An arginine on one of the target's helices stands out at this site, ringed by acidic side chains from the starting binder. Beside it lies a patch of leucines and aromatic residues. The target is a 4'-phosphopantetheinyl transferase domain-containing protein from Propionibacteriaceae, and the binder is a 119-residue nanobody (VHH). Every structure and outcome here is a computed prediction, untested by experiment.

Target sequence: MTLRGVGVDVVDLLRFRSLIDRRGQTLARRWFDTEELDQPGDRALNLARSFAVKEAVLKALRPSAVHHPRWREIVAVGDGTSMSVRLSGLVKREADAWGVRSICVTTAVRDQILIATAIAEVAQTSGTSPSSTGLS

Starting nanobody: EVQLVESGGGLVQPGGSLRLSCAASGRTFSIYDMGWFRQAPGQEREFVALIDFDGDETDYSDSAKGRFTISRDNAKNTVYLQMNSLKPEDTGVYFCAAKRIGARPKYYWGQGTQVTVSS

Computed backbone of the complex, before any changes:
């Protein structure tokens, strides 16, 4: 197993709920896919979880600055400990160029703090190529 | 974290104009609310203007309303302050500030750019 990267993001749930209360419809349409918006349960918590996972995934992938992330190109849904992530567009093309084969994500909530982690793994190459060091 | 570098300050006569720029790097610019604050010698740093992360909402101090305009260009990771009808009381160091959305309130500050309004 070889890592492309690891990312962590932290969200203050009280502040995120306030943001959704004030700007929710506009932000939801700009940042989130219908699949993320339609998740059952606490909408603000679900969107905070999806947002934090998007940020953690971006940190793990480290796309170039020229390809500013398009938020809807990372779709993240799930109930915290079991999250699914789907990439599309430029984000997917960059991940594929690096050979990323899987992205594993989890979230946890404690005391109104949501933490998301992401691990991007690349396909392992057969690592038995001879090393030529000149052995003296 | 986000790093901020201000530019565009200088010496200008009363009634003149300046445009300040703040270049952001190091983090995703579009998840930060951005603002400008200023500090005259011997005074506390005071709020001037704020623009939200996507540019839809702005706020101004009473002294800035009608004279200053904050704007942002998320493609260039830059926030601007257009200052018109400058007065001697606008003199001070102007700081760019950033606050990440959905996070506990913590401003990240630039190093500041000097604005001097005098005849």
């Amino acid at each position: 197993m070889t890592l492309r990267g690891v990312g962590v993001d932290v969200v203050d749930l009280l502040r995120f709920r306030s943001l959704i209360d004030r700007r929710g419809q506009t932000l939801a349409r700009r940042w989130f896919d219908t699949e993320e918006l339609d998740q059952p349960g606490d909408r603000a918590l679900n969107l905070a979880r999806s947002f934090a996972v998007k940020e953690a995934v971006l940190k793990a992938l480290r796309p170039s600055a020229v390809h500013h992330p398009r938020w809807r190109e990372i779709v993240a849904v799930g109930d915290g400990t079991s999250m699914s992530v789907r990439l599309s567009g430029l984000v997917k093309r960059e991940a594929d160029a690096w050979g990323v084969r899987s992205i594993c994500v989890t979230t946890a909530v404690r005391d109104q703090i949501l933490i998301a982690t992401a691990i991007a793994e690349v396909a392992q190459t057969s690592g038995t190529s001879p090393s030529s060091t000149g052995l003296s | 974290e986000v790093q901020l570098v201000e530019s565009g300050g200088g010496l200008v006569q009363p009634g003149g104009s300046l445009r300040l720029s703040c270049a952001a790097s190091g983090r995703t610019f579009s998840i930060y609310d951005m603002g400008w604050f200023r500090q005259a010698p011997g005074q506390e740093r005071e709020f001037v203007a704020l623009i939200d992360f996507d540019g839809d909402e702005t706020d101004y101090s009473d002294s800035a309303k009608g004279r200053f305009t904050i704007s942002r260009d998320n493609a260039k990771n830059t926030v601007y302050l257009q200052m018109n009808s400058l007065k001697p009381e606008d003199t001070g160091v102007y700081f760019c500030a950033a606050k990440r959305i959905g996070a506990r309130p913590k401003y990240y500050w630039g190093q500041g750019t000097q604005v001097t309004v005098s005849s």

Residues are numbered sequentially along each chain, not by an antibody scheme. The nanobody reaches the target with its loops CDR1, CDR2 and CDR3. Each mutant is made from, and compared with, the best design so far, called the parent.

## Mutant 1: Asp54Leu

Computationally, the binder carrying Asp54Leu binds more favorably than the parent. In CDR2, Asp54 forms salt bridges with target Arg23, the ringed arginine, and Arg30. Leucine instead packs against both and against target Thr26. An arginine has a hydrocarbon stem as well as a charged tip, and with other acids still nearby, covering these stems may be worth more than another charge pair. The edit is carried forward.

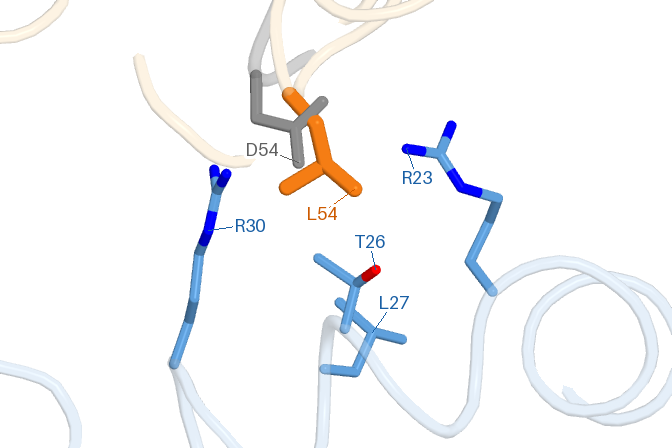
Asp54Leu, with the old side chain in gray, the new one in orange, and target Arg23, Thr26, Leu27 and Arg30 in blue. Throughout, dashed lines are the polar contacts of just the one model drawn; a bond that most other predictions lack is treated as absent in the text.

## Mutant 2: Arg27Lys and Ile101Val

Predicted affinity for the mutant with Arg27Lys and Ile101Val goes down. In CDR1, position 27 merely trades one like-charged neighbor, target Lys59, for another, Arg62. In CDR3, Ile101 rests against target Leu19 and Trp31, while valine, one carbon smaller, reaches only Leu19. Lost hydrophobic packing is a plausible cause, though the edits are not tested apart. Neither is kept.

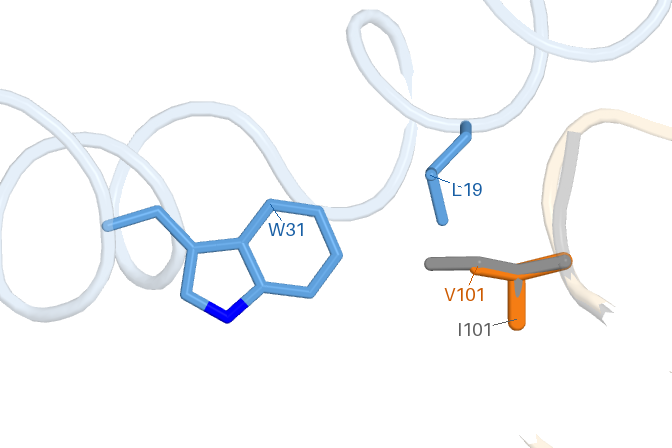
Ile101Val beside target Leu19 and Trp31.

## Mutant 3: Phe53Ala and Arg104Lys

The mutant with Phe53Ala and Arg104Lys is predicted to bind far less tightly than the parent. It cannot be placed reliably on the target, so only the parent's contacts offer clues. There, Phe53 in CDR2 lies against target Leu19, Leu27 and Trp31, whereas Arg104 in CDR3 only grazes target Asp12, Arg15 and Ile113. Removing the ring looks the likelier cause, and the parent stays.

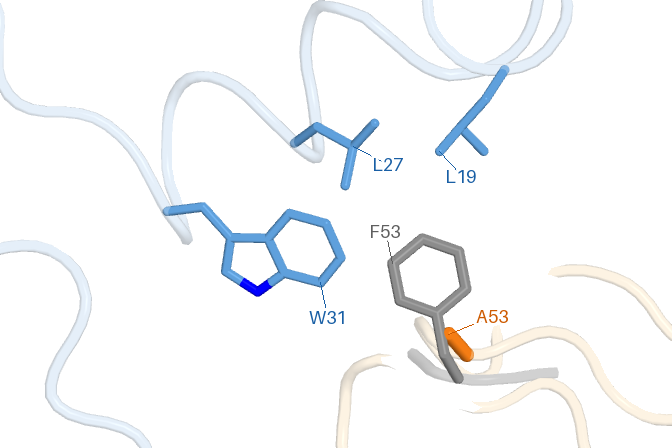
Phe53Ala with target Leu19, Leu27 and Trp31.

## Mutant 4: Phe53Val and Ala103Pro

Once Phe53Val and Ala103Pro are in the sequence, expected affinity is much lower. Again no trustworthy pose emerges. Valine is hydrophobic but lacks the reach of phenylalanine. Proline removes a backbone NH and restricts CDR3 where Ala103 brushes target Asp12 and Arg15. Either edit could do harm, and both are dropped.

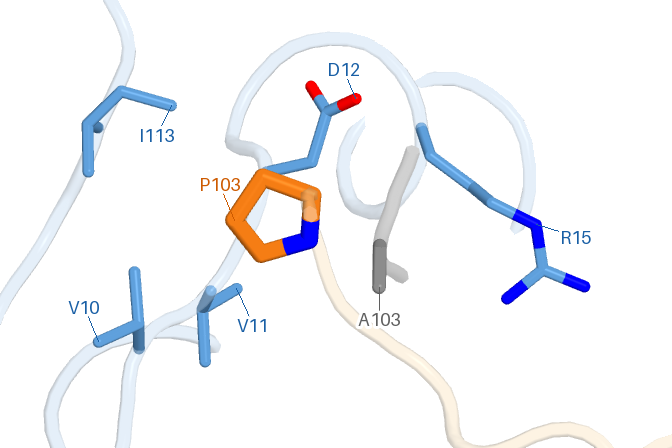
Ala103Pro near target Val10, Val11, Asp12, Arg15 and Ile113.

## Mutant 5: Asp56Leu and Arg104Ile

If Asp56Leu and Arg104Ile go ahead, the parent is predicted to remain the better binder. Asp56 in CDR2 forms a salt bridge with target Arg23, and leucine finds no lasting contact in its place. Ile104 only skims target Asp12, and although binder Ile101 gains packing on target Phe51, the pair is not kept. Unlike the same swap at position 54, Asp56Leu gives up a charge pair without packing of its own, which may explain the result.

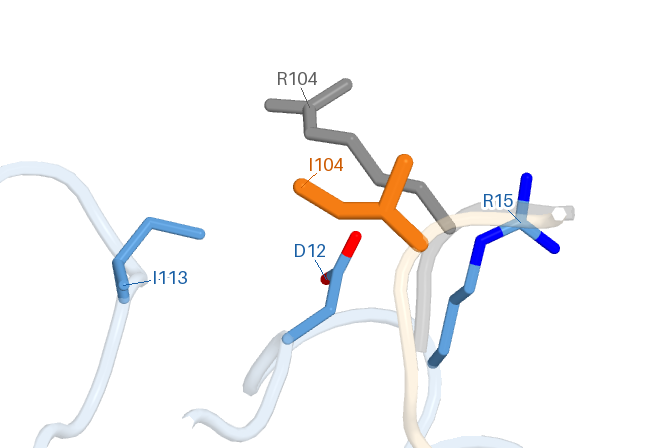
Arg104Ile beside target Asp12, Arg15 and Ile113.

## Mutant 6: Lys99Asn and Arg104Pro

Relative to the parent, Lys99Asn and Arg104Pro make the modelled interaction stronger. In CDR3, Lys99 has no stable partner, but asparagine hydrogen-bonds to target Arg15. Proline replaces a glancing arginine with packing on target strand residues Val10 and Asp12. Removing positive charge near Arg15 and stiffening the loop could both help, though their shares are unknown. Binder Ile31 loses its packing on target Phe51 and Glu55. Both edits are carried forward.

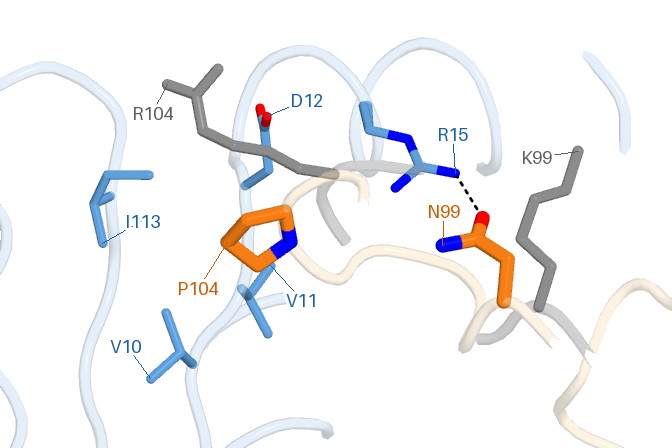
Arg104Pro and Lys99Asn with target Val10, Val11, Asp12, Arg15 and Ile113.

## Mutant 7: Ile31Tyr and Asp52Trp

Computationally, the binder carrying Ile31Tyr and Asp52Trp binds far less favorably than the parent, and its position on the target is uncertain. In the parent, Ile31 of CDR1 sits against target Trp31 and Trp71, and Asp52 of CDR2 pairs with target Arg23. The bulky rings may not fit, and tryptophan also forfeits the salt bridge. Both edits are discarded.

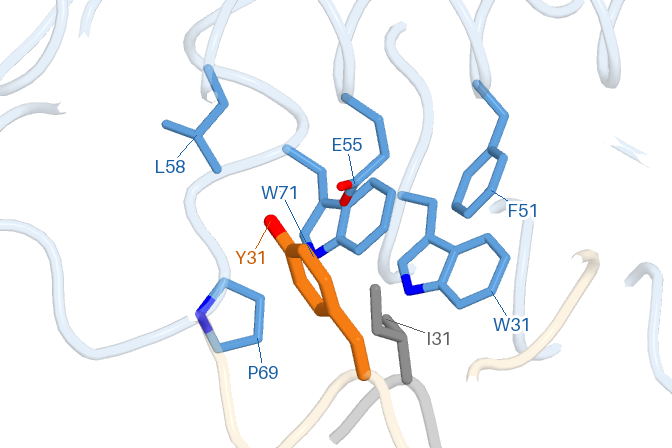
Ile31Tyr among target Trp31, Phe51, Glu55, Leu58, Pro69 and Trp71.

## Mutant 8: Phe53Val

Predicted affinity for the Phe53Val mutant goes down sharply. Where the ring covers target Leu19, Leu27 and Trp31, valine makes only faint contact with Trp31. Binder Leu54 picks up target Leu27, while binder Pro104 loses target Asp12. Standing alone, this edit shows that shrinking the ring to valine is enough for a large predicted loss. It could account for mutant 4, though that does not clear Ala103Pro. Phe53 stays.

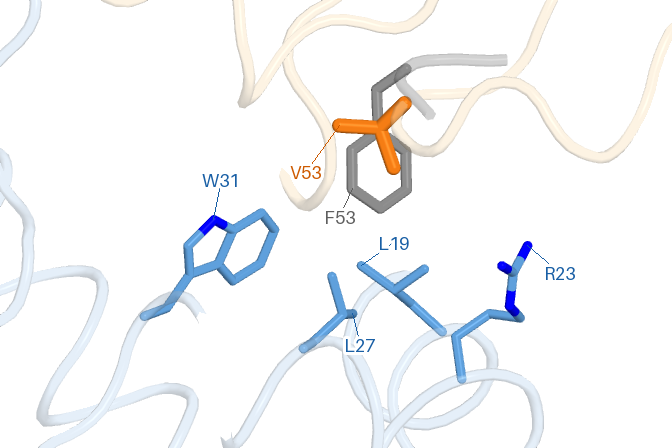
Phe53Val with target Leu19, Arg23, Leu27 and Trp31.

## Mutant 9: Thr28Asp and Pro105Lys

The mutant with Thr28Asp and Pro105Lys is predicted to bind more tightly than the parent. In CDR1, Thr28 leans on target Pro69, whereas aspartate hydrogen-bonds to target Trp71, whose ring NH is a natural donor for a carboxylate. In CDR3, Lys105 packs against target Arg15 as proline does. The hydrogen bond is the more visible change, but the gain belongs to the pair, and both are carried forward.

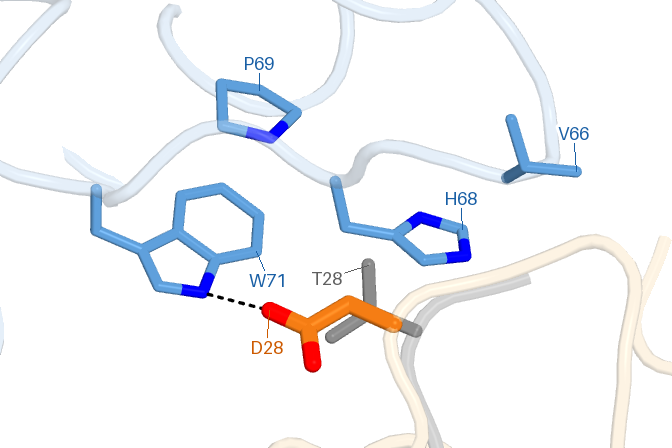
Thr28Asp near target Val66, His68, Pro69 and Trp71.

## Mutant 10: Phe53Leu and Glu57Thr

Once Phe53Leu and Glu57Thr are in the sequence, computed affinity is much lower. Leucine keeps target Leu19 and Trp31 but misses Arg23 and Leu27, which the parent's ring also touches. Threonine loses both the packing and the salt bridge that Glu57 makes with Arg23. Farther away, binder Arg27 and Pro104 stop packing on target Lys59 and Asp12, respectively. A looser CDR2 may unsettle the other loops. Neither edit is kept.

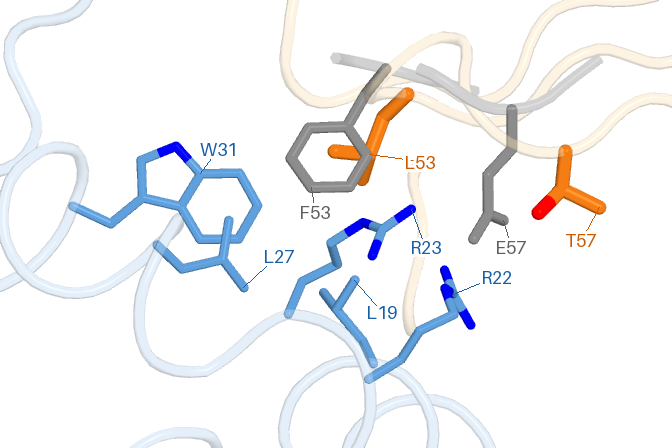
Phe53Leu and Glu57Thr with target Leu19, Arg22, Arg23, Leu27 and Trp31.

## Mutant 11: Glu57Arg and Ile101Gly

If Glu57Arg and Ile101Gly go ahead, the parent is expected to be by far the better binder. The mutant has no dependable pose, but chemistry suggests two problems. Arginine brings positive charge to a position that pairs with target Arg23, and glycine removes the side chain covering target Leu19, Trp31 and Phe51. The parent is retained.

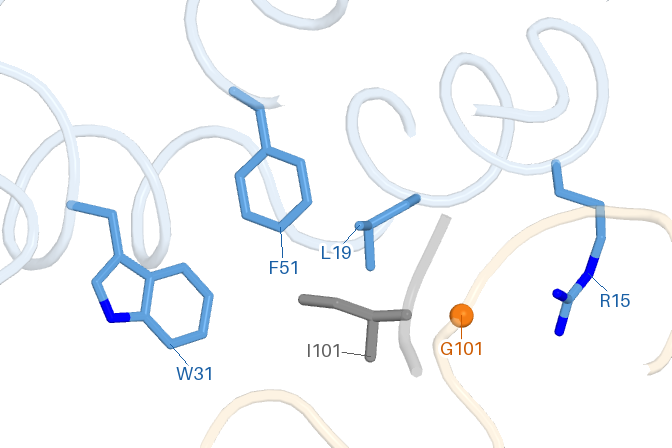
Ile101Gly, laid onto the parent's pose, with target Arg15, Leu19, Trp31 and Phe51.

## Mutant 12: Arg27Asn and Phe53Tyr

Relative to the parent, Arg27Asn and Phe53Tyr make the predicted interaction much weaker. In this parent, Arg27 forms a salt bridge with target Glu55 and lies against Lys59 despite their like charge; asparagine holds neither. Tyrosine keeps target Leu19 and Arg23 but loses Leu27 and Trp31, perhaps because its hydroxyl suits that nonpolar surface poorly. Either loss could matter, and both edits are dropped.

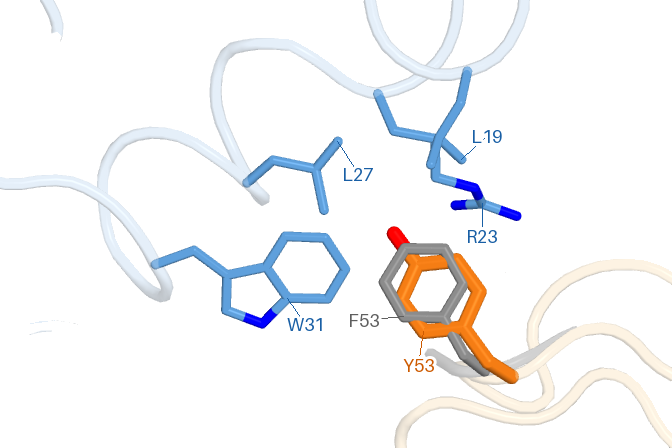
Phe53Tyr beside target Leu19, Arg23, Leu27 and Trp31.

## Mutant 13: Asp52Thr and Asn99Asp

Computationally, the binder carrying Asp52Thr and Asn99Asp binds comparably to the parent. Position 52 goes from a salt bridge with target Arg23 to a light touch, while position 99 turns its hydrogen bond with target Arg15 into a salt bridge. The positive charge of binder Lys105 also comes near Arg15. Gains and losses may cancel, or each may be small. The parent stays.

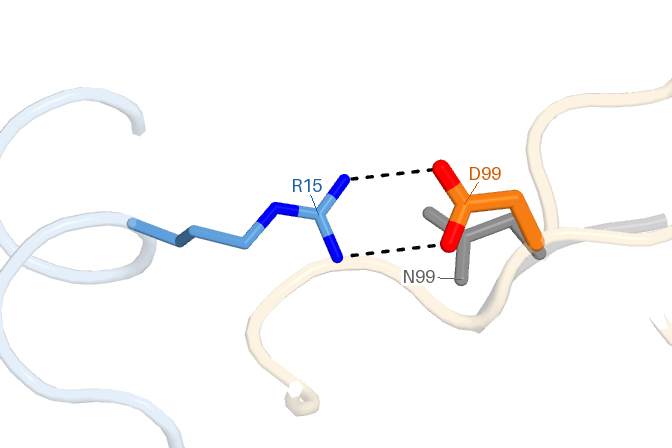
Asn99Asp beside target Arg15.

## Mutant 14: Arg100Asn and Ala103Asp

Predicted affinity for the mutant with Arg100Asn and Ala103Asp falls steeply, and no convincing pose is found. In the parent's CDR3, Arg100 forms salt bridges with target Asp9 and Glu55, hydrogen-bonds to the Val10 backbone and rests on Phe51. Asparagine is neutral and probably too short for that job. Binder Ala103 hydrogen-bonds through its backbone to target Arg15, and an aspartate there might be repelled by target Asp12. Neither edit is kept.

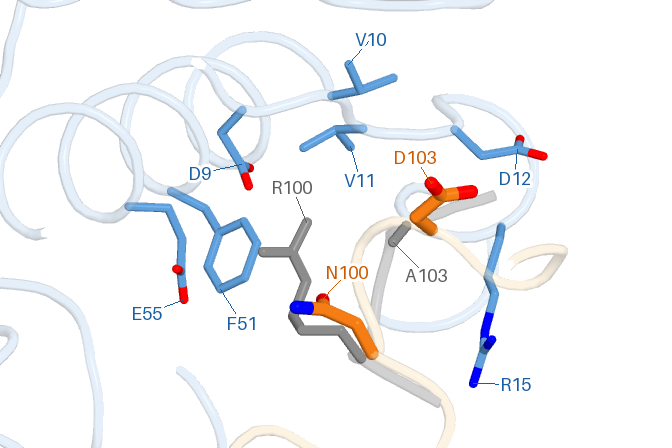
Arg100Asn and Ala103Asp with target Asp9, Val10, Asp12, Arg15, Phe51 and Glu55.

## Mutant 15: Asp28Arg and Gly102Leu

The mutant with Asp28Arg and Gly102Leu is predicted to bind far less tightly than the parent. Its new contacts do not explain this. Arg28 trades the hydrogen bond to target Trp71 for a salt bridge with Glu55 and packing on Leu58 and Trp71. Leu102 keeps glycine's backbone hydrogen bond to target Asp12 and adds packing on Phe16, Leu19, Trp31 and Phe51. However, binder Arg27 loses target Glu55 and binder Ile31 loses target Trp31, so the larger side chains may be displacing their neighbors. Both are discarded.

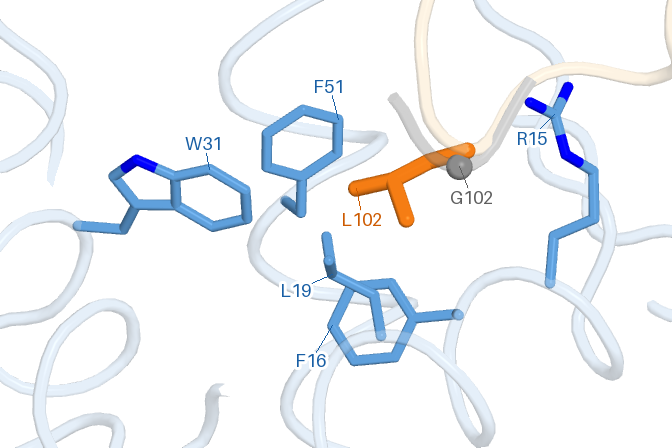
Gly102Leu among target Arg15, Phe16, Leu19, Trp31 and Phe51.

## Mutant 16: Ser30Asp

Once Ser30Asp is in the sequence, expected affinity is lower. Ser30 in CDR1 hardly reaches target Trp31 and aspartate finds no regular partner, so the effect is probably indirect. Binder Asp28 now sits near the like-charged target Glu55, and binder Arg27 loses its contacts with target Glu55 and Lys59. The extra acid may rearrange the loop, and it is not kept.

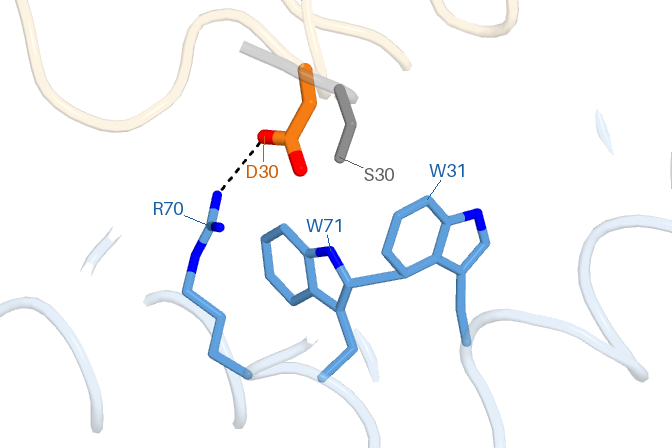
Ser30Asp near target Trp31, Arg70 and Trp71.

## What this target wants

The best design is mutant 9, which carries Thr28Asp, Asp54Leu, Lys99Asn, Arg104Pro and Pro105Lys. It is predicted to bind far better than the starting nanobody, and its interface is modelled with confidence.

Final nanobody: EVQLVESGGGLVQPGGSLRLSCAASGRDFSIYDMGWFRQAPGQEREFVALIDFLGDETDYSDSAKGRFTISRDNAKNTVYLQMNSLKPEDTGVYFCAANRIGAPKKYYWGQGTQVTVSS

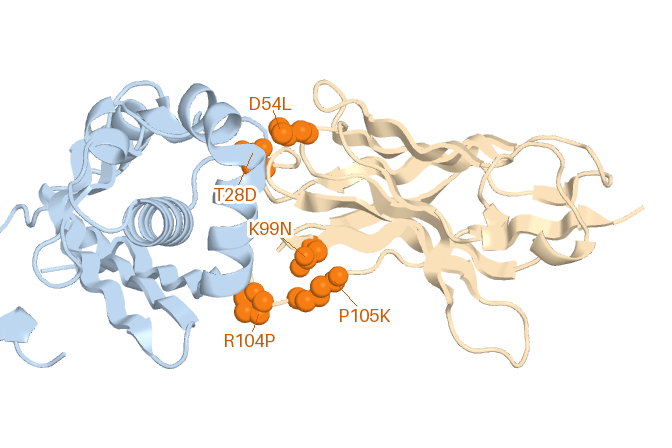
The whole final complex, with the target in pale blue, the binder in pale orange and the side chains that differ from the start as orange spheres.

The predictions favor a closely fitted hydrophobic center, with binder Phe53 on target Leu19, Leu27 and Trp31, supported by binder Ile101 and Ile31. Every mutant that replaces Phe53 fares far worse, although only valine is tested alone.

Around that center, they favor acids at binder positions 56 and 57 facing target Arg23, with leucine at 54; the acid at 52 appears more negotiable. Binder Arg100 and Arg27 meet the target's acidic patch, Arg100 reaching Asp9 and both reaching Glu55, while binder Asp28 hydrogen-bonds to target Trp71. In CDR3, asparagine or aspartate at 99 suits target Arg15, and compact Gly102, Ala103 and Pro104 lie by the target's strand. Most of these preferences rest on paired edits and are correspondingly less certain.

The predictions argue against shrinking binder positions 53 or 101, adding bulk at 31, 52 or 102, placing an acid at 30, and giving up a salt bridge with nothing in return. They also give no assurance that extra contacts help when established ones are displaced.